# Changing a minibinder against a Myxococcia HIT domain-containing protein

The target is a HIT domain-containing protein from Myxococcia.

Target sequence: MARLWAPWRSKYIQSVPDEAEQRRADACIFCDYPREPADKHAQRYLLSVGEHALVILNRYPYNPGHLMVVPRAHVATPSELGEPSFRVLAECLRRVSWAMQQVLSPDGLNVGMNIGRAGGAGIADHCHYHVVPRWSGDTNFMPVVGETRVMSVSLEECYAQLLPAVGELVPAVEAEQRSAGGQP

Starting binder sequence: MKKRKKNKFAYVEIHFYKDGEEIIEKFGFFNDDGKLDEDKINEMVKAIKKYKKKGYVPMIWLFFPPDDEDPEEIIERFPELVKEIQKRLKR

The two are predicted to dock like this:
């Protein structure tokens, strides 16, 4: 099973957002993007947004469909989350992984997180899980064919494929956990 | 509960990366009764501390082999493992 080549990708997330208009180096896309109007979320590849968590496609994917499950709270480690946020995040990770299996039919999954990493910029201290689909021989994935299926692995097409299964995921988890936990 | 083949189980690797150099250490995730194994967690923490001192960047990965029939149960436990490792690294 291939492994994810991670540190330079983490550096990209820790650094300045890569949209055309640069923000200050201390901007955090995980904090900023969900606060934008909802009609901009597709432009940011936000798949689902709730009170405690969000799901977003990675703009620099190692494999097509590489996404992140992110707490809304800007904390460096999951141990710093309050219990409701931690439970929502964990359940979202489980459900997103299932949705990925159903939608993309990968041969396997890698689920990961950087450990103890403190970014040089403050925004890089926003912890997040990676969920990466894997296929046999995925190091040669992109050159395989001129078929429409190769075109469907573009970032925009991965977003469109995942959105029906993932778009309401975080709010649904939150609603279910409020009912089960009896939270006000 | 079905007996699981050795290569069907999810497992944890910690990948230590430093400028083109990579070290991989593999760890069990649960003991034989399905509970988090305190000794395995302590081994992971010790390895992370060792390699961080040497300038490596650690990344913890949960891998599922292709024929794992029910990966969601193991995925559900991964956040708890990561949280515990992070807490022990702060001590």
């Amino acid at each position: 099973m291939a492994r994810l080549w991670a540190p330079w990708r983490s550096k990209y997330i820790q650094s300045v957002p890569d949209e055309a208009e640069q923000r200050r180096a201390d901007a955090c896309i995980f904090c900023d993007y969900p606060r934008e109007p909802a009609d901009k979320h597709a432009q940011r590849y936000l798949l689902s947004v709730g009170e405690h968590a969000l799901v977003i496609l990675n703009r620099y994917p190692y494999n097509p469909g590489h996404l992140m499950v992110v707490p809304r709270a800007h904390v460096a480690t999951p141990s710093e989350l309050g219990e409701p946020s931690f439970r929502v995040l964990a359940e979202c990770l489980r459900r997103v992984s299932w949705a990925m299996q159903q939608v993309l039919s990968p041969d396997g999954l890698n689920v990961g997180m950087n450990i103890g990493r403190a970014g040089g910029a403050g925004i890089a201290d926003h912890c997040h899980y990676h969920v990466v689909p894997r296929w046999s021989g995925d190091t040669n994935f992109m050159p395989v064919v001129g078929e429409t299926r190769v075109m469907s692995v573009s970032l925009e097409e991965c977003y469109a494929q995942l959105l029906p299964a993932v778009g309401e995921l975080v709010p649904a988890v939150e609603a279910e956990q409020r009912s089960a936990g009896g939270q006000p | 509960m079905k007996k699981r083949k050795k290569n069907k189980f999810a497992y944890v690797e910690i990948h230590f990366y430093k400028d083109g150099e990579e070290i991989i250490e593999k760890f069990g995730f649960f003991n034989d009764d399905g509970k988090l194994d305190e000794d395995k967690i302590n081994e992971m923490v010790k390895a992370i501390k060792k390699y961080k001192k040497k300038g490596y960047v650690p990344m913890i990965w949960l891998f599922f082999p292709p024929d794992d029939e029910d990966p969601e149960e193991i995925i559900e436990r991964f956040p708890e493992l990561v949280k515990e490792i992070q807490k022990r690294l702060k001590r």

Every structure and binding effect here is predicted by computer, not measured at the bench.

## M59F+K83E

The first mutant, M59F+K83E, badly underperforms the starting design in silico, so the start remains the template. M59, on the binder's third strand, rests against target M113 and N114, while K83, on its second helix, meets target S79 and F86. The mutant has no reliable bound model. A rigid ring may not fit where flexible methionine does, or the charge reversal may be at fault; the pair cannot tell us which.

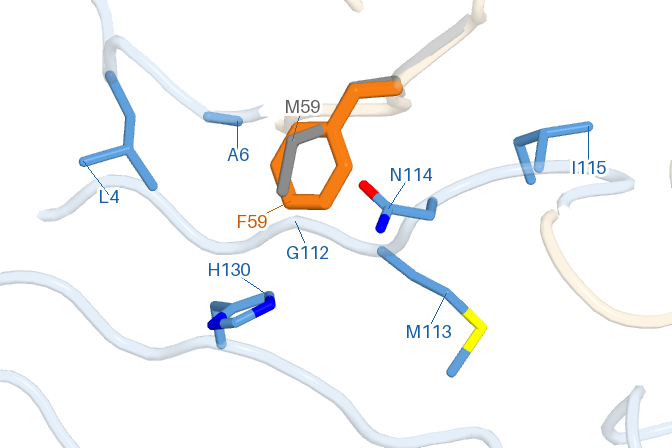
M59F laid onto the template's pose, with the old side chain gray, the new one orange, and target residues including M113, N114 and H130 blue. Each close-up shows one of several predicted models, with close polar atoms joined by dashes; the text goes by what most predictions agree on, which may be fewer bonds.

## F78H

F78H is predicted to be very damaging. In the template, this second-helix phenylalanine lies against target V111, G112 and Y129, and with histidine the binder cannot be placed with confidence. Histidine is smaller and more polar, so it probably covers this largely hydrophobic patch poorly and pays to bury its ring nitrogens.

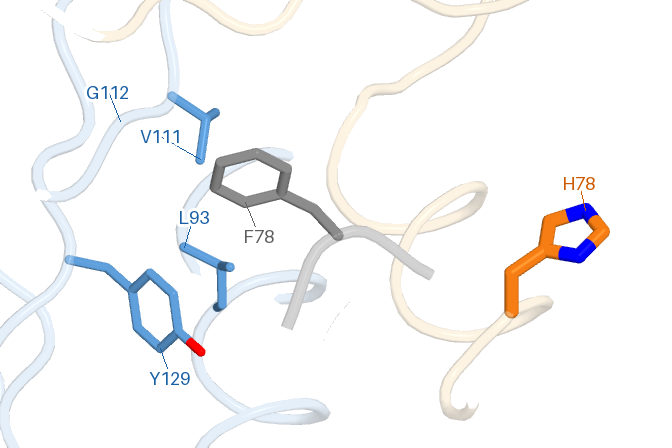
F78H overlaid on the template's pose, beside target L93, V111, G112 and Y129.

## F78Y

F78Y is expected to reduce affinity, though less severely than histidine. Tyrosine retains the ring that meets target V111, G112 and Y129, but the modelled complex is uncertain. The added hydroxyl may lack either room or a hydrogen-bond partner.

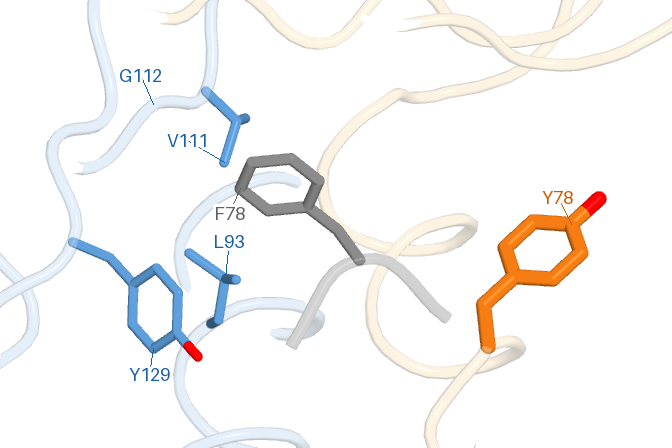
F78Y laid onto the template's pose, with target L93, V111, G112 and Y129.

## F78W

With F78W, the binder underperforms by a wide margin in silico and has no trustworthy pose. The larger indole may be too bulky for the space beside target V111, G112 and Y129. Taken together, the aromatic replacements suggest a site sensitive to both size and polarity, and the template keeps F78.

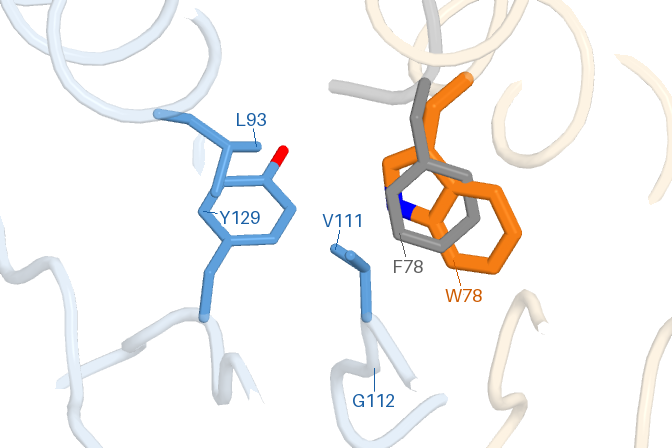
F78W next to target L93, V111, G112 and Y129.

## E72L

E72L is predicted to be tolerated, with no clear gain, and is not adopted. The second-helix glutamate leans on target R94, whereas leucine only grazes target R94, S97 and W98. Elsewhere, binder Y17 picks up target I13 and binder V82 loses target M113. A negative charge at position 72 appears dispensable.

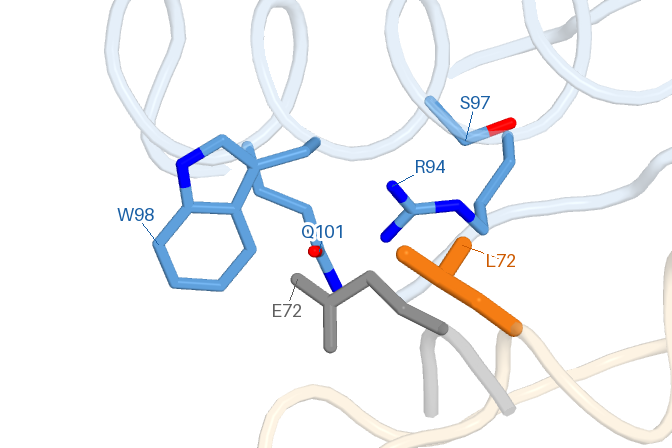
E72L near target R94, S97, W98 and Q101.

## E72D

Shortening the same side chain with E72D is predicted to be damaging. Yet aspartate stays against target R94 and even forms a salt bridge with it. Binder V82 loses target M113, but that also happens with the tolerated leucine, so the contacts do not explain the result. A new salt bridge alone is weak evidence of improvement.

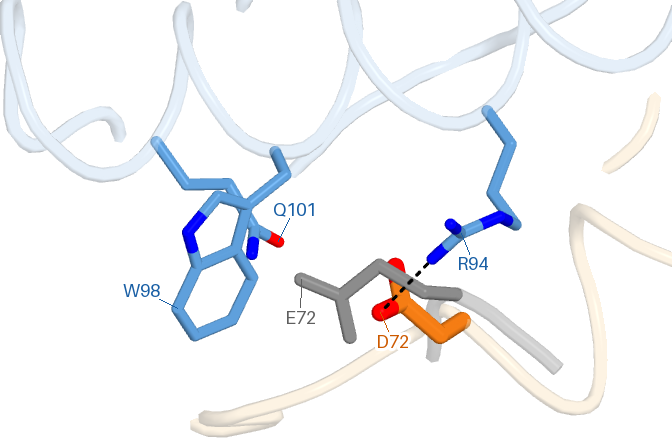
E72D alongside target R94, W98 and Q101.

## W61L

W61L is expected to reduce affinity sharply. From the binder's third strand, tryptophan spreads across target N110, V111, G112, H130 and V132; the leucine mutant yields no dependable complex. Because glycine has no side chain, target G112 plausibly leaves a shallow hollow that a broad, flat ring covers much better than leucine can.

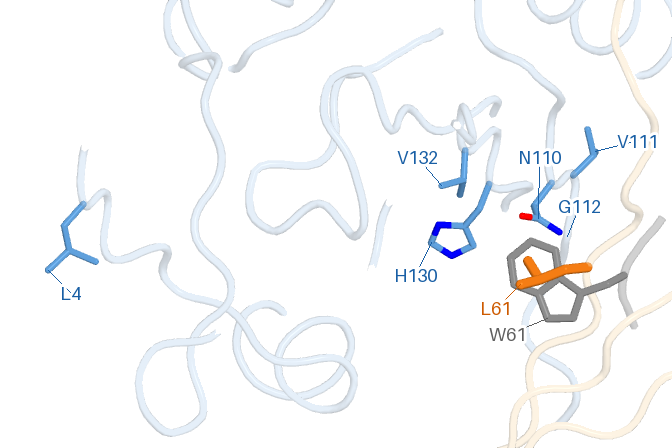
W61L facing target N110, V111, G112, H130 and V132.

## F63W+F78M

The pair F63W+F78M underperforms in silico. In the template, third-strand F63 touches target N110, and F78 occupies the patch at target V111, G112 and Y129. The mutant's placement is too uncertain to read new contacts. Losing the F78 ring is a reasonable suspect given the earlier mutants, but extra bulk at 63 could also contribute.

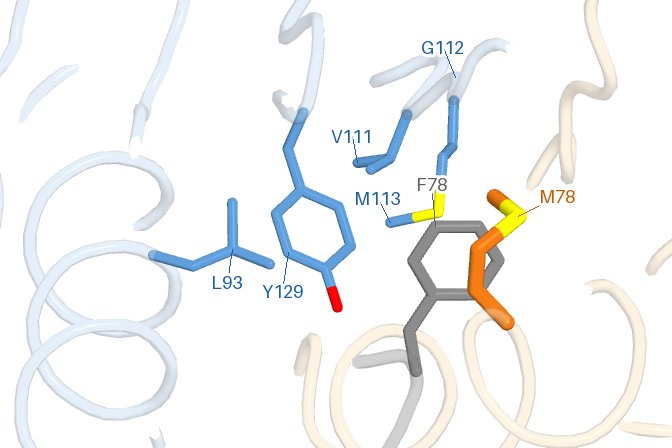
F78M among target L93, V111, G112, M113 and Y129.

## I60M+E72F

A large reduction in affinity is expected for I60M+E72F. Binder I60 makes a backbone hydrogen bond with target M113 and nestles against target I115, while binder E72 contacts target R94. No convincing pose emerges for the mutant. Since position 72 accepts leucine, suspicion leans toward losing the strand-favoring, beta-branched isoleucine, although phenylalanine at 72 is not tested alone.

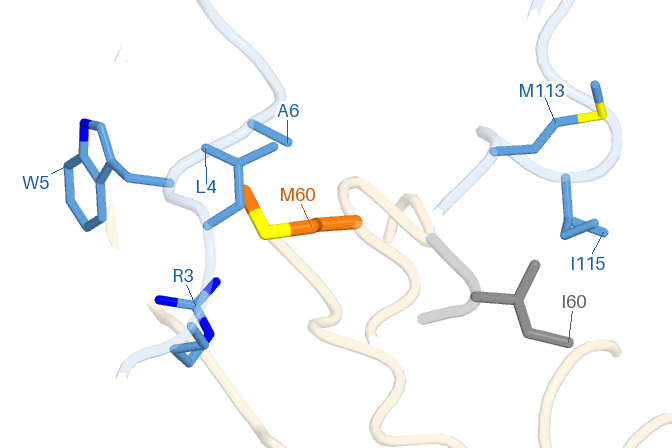
I60M superimposed on the template's pose, near target W5, M113 and I115.

## P58R+P71Q

P58R+P71Q is predicted to be strongly damaging. Third-strand P58 contacts target I115 and hydrogen-bonds to it through the backbone, while P71 in the binder's second helix only brushes target Q101. The new contacts cannot be modelled reliably. Arginine may be too large here, or repelled by nearby target R117, but its effect cannot be separated from the glutamine's.

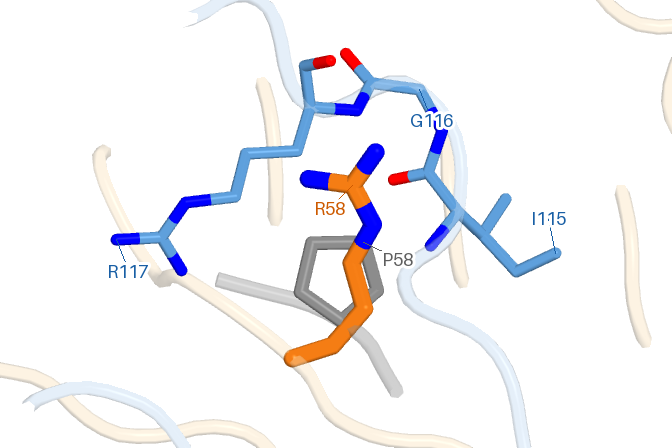
P58R laid onto the template's pose, beside target I115, G116 and R117.

## I48A

I48A outperforms the starting design in silico and becomes the template. Position 48 lies in the binder's first helix, and neither isoleucine nor alanine makes lasting contact with the target. The visible difference is elsewhere, as binder P58 now also meets target G116. Trimming the side chain may let the third strand settle differently, which would make the benefit indirect.

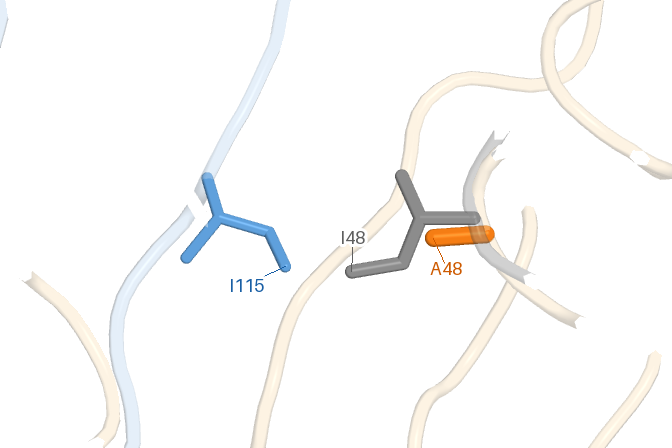
I48A shown with target I115.

## L62V

On the new template, L62V is expected to reduce affinity greatly and is dropped. Binder L62 pairs its backbone with target V111, and the valine mutant has no well-defined binding mode. Valine could make the same hydrogen bond and generally suits strands, so that contact does not explain the loss. Perhaps leucine's longer reach supports the binder's own core.

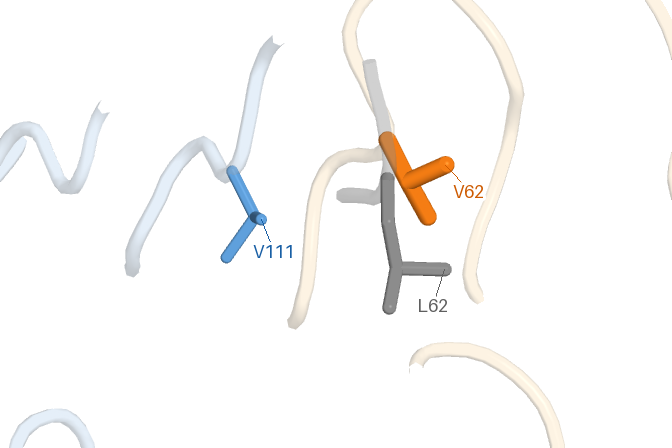
L62V opposite target V111.

## V57S

V57S is predicted to be advantageous and joins I48A in the template. At this stage, third-strand V57 only skims target N114, G116, R117 and A118. Serine keeps light contact with the last two, and binder E72 stops resting against target R94. Nothing here clearly accounts for the gain, though a small polar residue may suit the edge of this target loop better than a poorly buried valine.

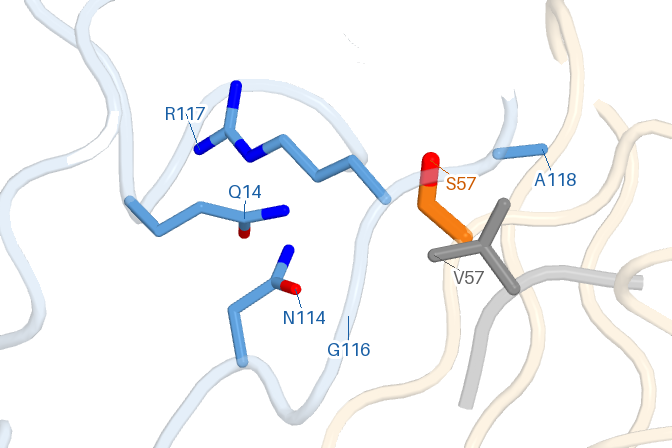
V57S near target N114, G116, R117 and A118.

## K83T

K83T is predicted to be tolerated but brings no advantage, so lysine stays. In the current template, K83 lies along target S79 and F86 and forms a salt bridge with target E83. Threonine retains only the S79 contact, while binder E72 regains target R94. The salt bridge seems to be worth little, or its loss is offset.

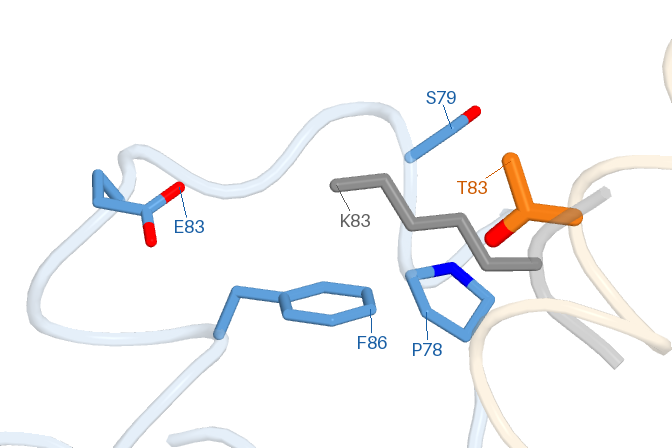
K83T with target P78, S79, E83 and F86.

## P66T+P71V

Together, P66T+P71V are expected to enhance affinity, and both are carried forward. In a binder loop, P66 simply touches target D107. T66 reaches target Q101, D107, G108 and L109, hydrogen-bonds to the backbone of target P106 and D107, and also pairs its own backbone with D107. Position 71 goes from no persistent contact to a glancing one with target Q101.

Unlike proline, threonine offers a backbone NH and a hydroxyl, both suited to exposed target backbone. That makes T66 the likelier contributor, but neither change is tested alone.

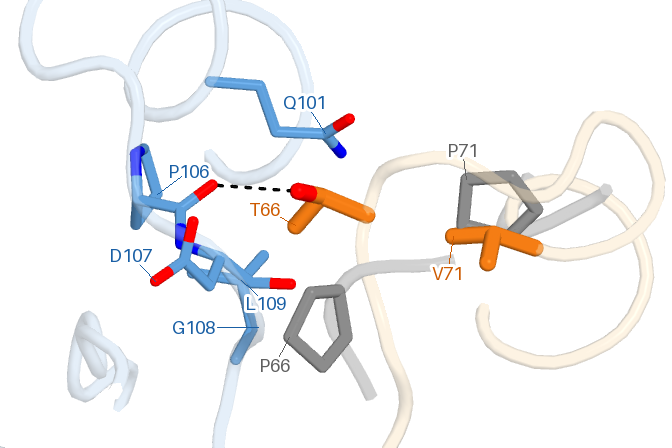
P66T+P71V with the old binder laid onto the new pose, beside target Q101, P106, D107, G108 and L109.

## P58A+Q86T

The mutant P58A+Q86T outperforms the template in silico and replaces it. Alanine preserves proline's interactions with target I115, and the contact with target G116 becomes a backbone hydrogen bond, plausibly through the newly available NH. Arginine also has that NH, so small size may matter too, although the earlier P58R came with P71Q.

On the second helix, T86 keeps glutamine's contacts with target T77 and I115 and adds target P78, which binder V82 now touches as well. Either change, or both, could supply the gain.

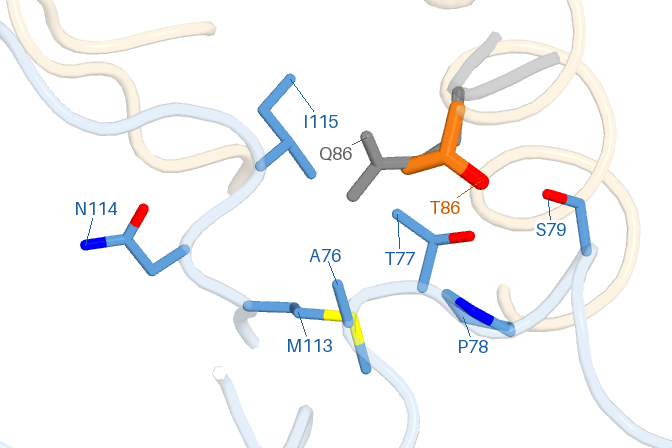
Q86T among target residues including T77, P78 and I115.

## G55S+P79R

G55S+P79R is predicted to be severely damaging and is discarded. In a binder loop, G55 grazes target A118, and serine adds only a faint touch on target G119. On the second helix, arginine meets the same target F86, A90 and L93 as proline, putting a charged side chain on a hydrophobic patch, which is probably costly.

The wider interface also shifts. Binder I14, M59 and E72 gain contacts with target I115, H130 and R94, respectively. Meanwhile binder S57 loses the hydrogen bond it has by now made to the backbone of target A118, and binder F64 and T66 lose packing against target V111 and D107. The blame cannot be assigned to one change.

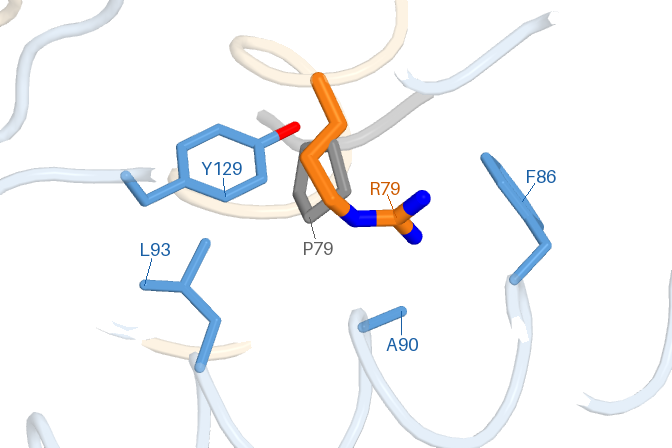
P79R against target F86, A90, L93 and Y129.

## The resulting design

The best design carries I48A+V57S+P58A+P66T+P71V+Q86T. It far outperforms the start in silico, and its interface is predicted with confidence.

Final binder sequence: MKKRKKNKFAYVEIHFYKDGEEIIEKFGFFNDDGKLDEDKINEMVKAAKKYKKKGYSAMIWLFFPTDDEDVEEIIERFPELVKEITKRLKR

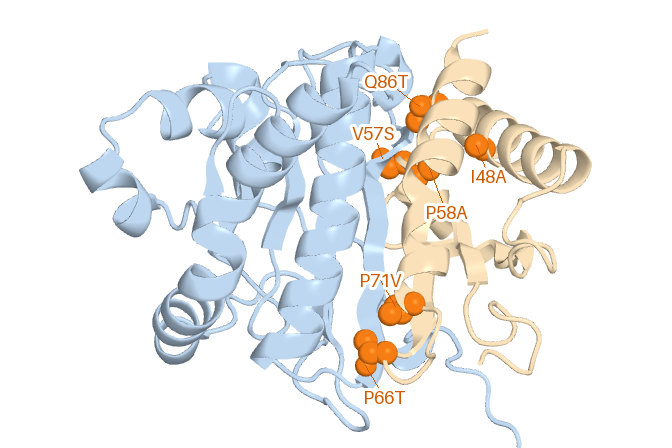
The whole final complex, with the target pale blue, the binder pale orange, and side chains that differ from the start as orange spheres.

## What this target wants from a binder

The predictions favor a binder strand that pairs with the target's stretch from L109 to G116, using the backbones of binder A58, I60, L62 and F64. Along it, keep the broad ring of W61 over target G112 and keep leucine at 62. M59, I60 and F63 are also sensible to retain, though their replacements underperform only in pairs.

At the strand's ends, the models favor small residues that hydrogen-bond to target backbone: binder S57 to A118, A58 to G116, and T66 to P106 and D107. Away from direct contact, alanine is preferred to isoleucine at binder position 48.

On the second helix, the favored design sets nonpolar I75, F78 and P79 against the target surface formed by F86, A90, L93, V111 and Y129. Phenylalanine at 78 has the strongest support. Binder V82 and T86 add contact with target P78, although T86, like A58, T66 and V71, arrives in a pair.

Charged contacts look less decisive, since binder E72 and K83 each accept an uncharged replacement. The predictions argue against aspartate at 72, polar or larger rings at 78, and shrinking W61 or L62. Less certainly, they also argue against arginine at 58 or 79.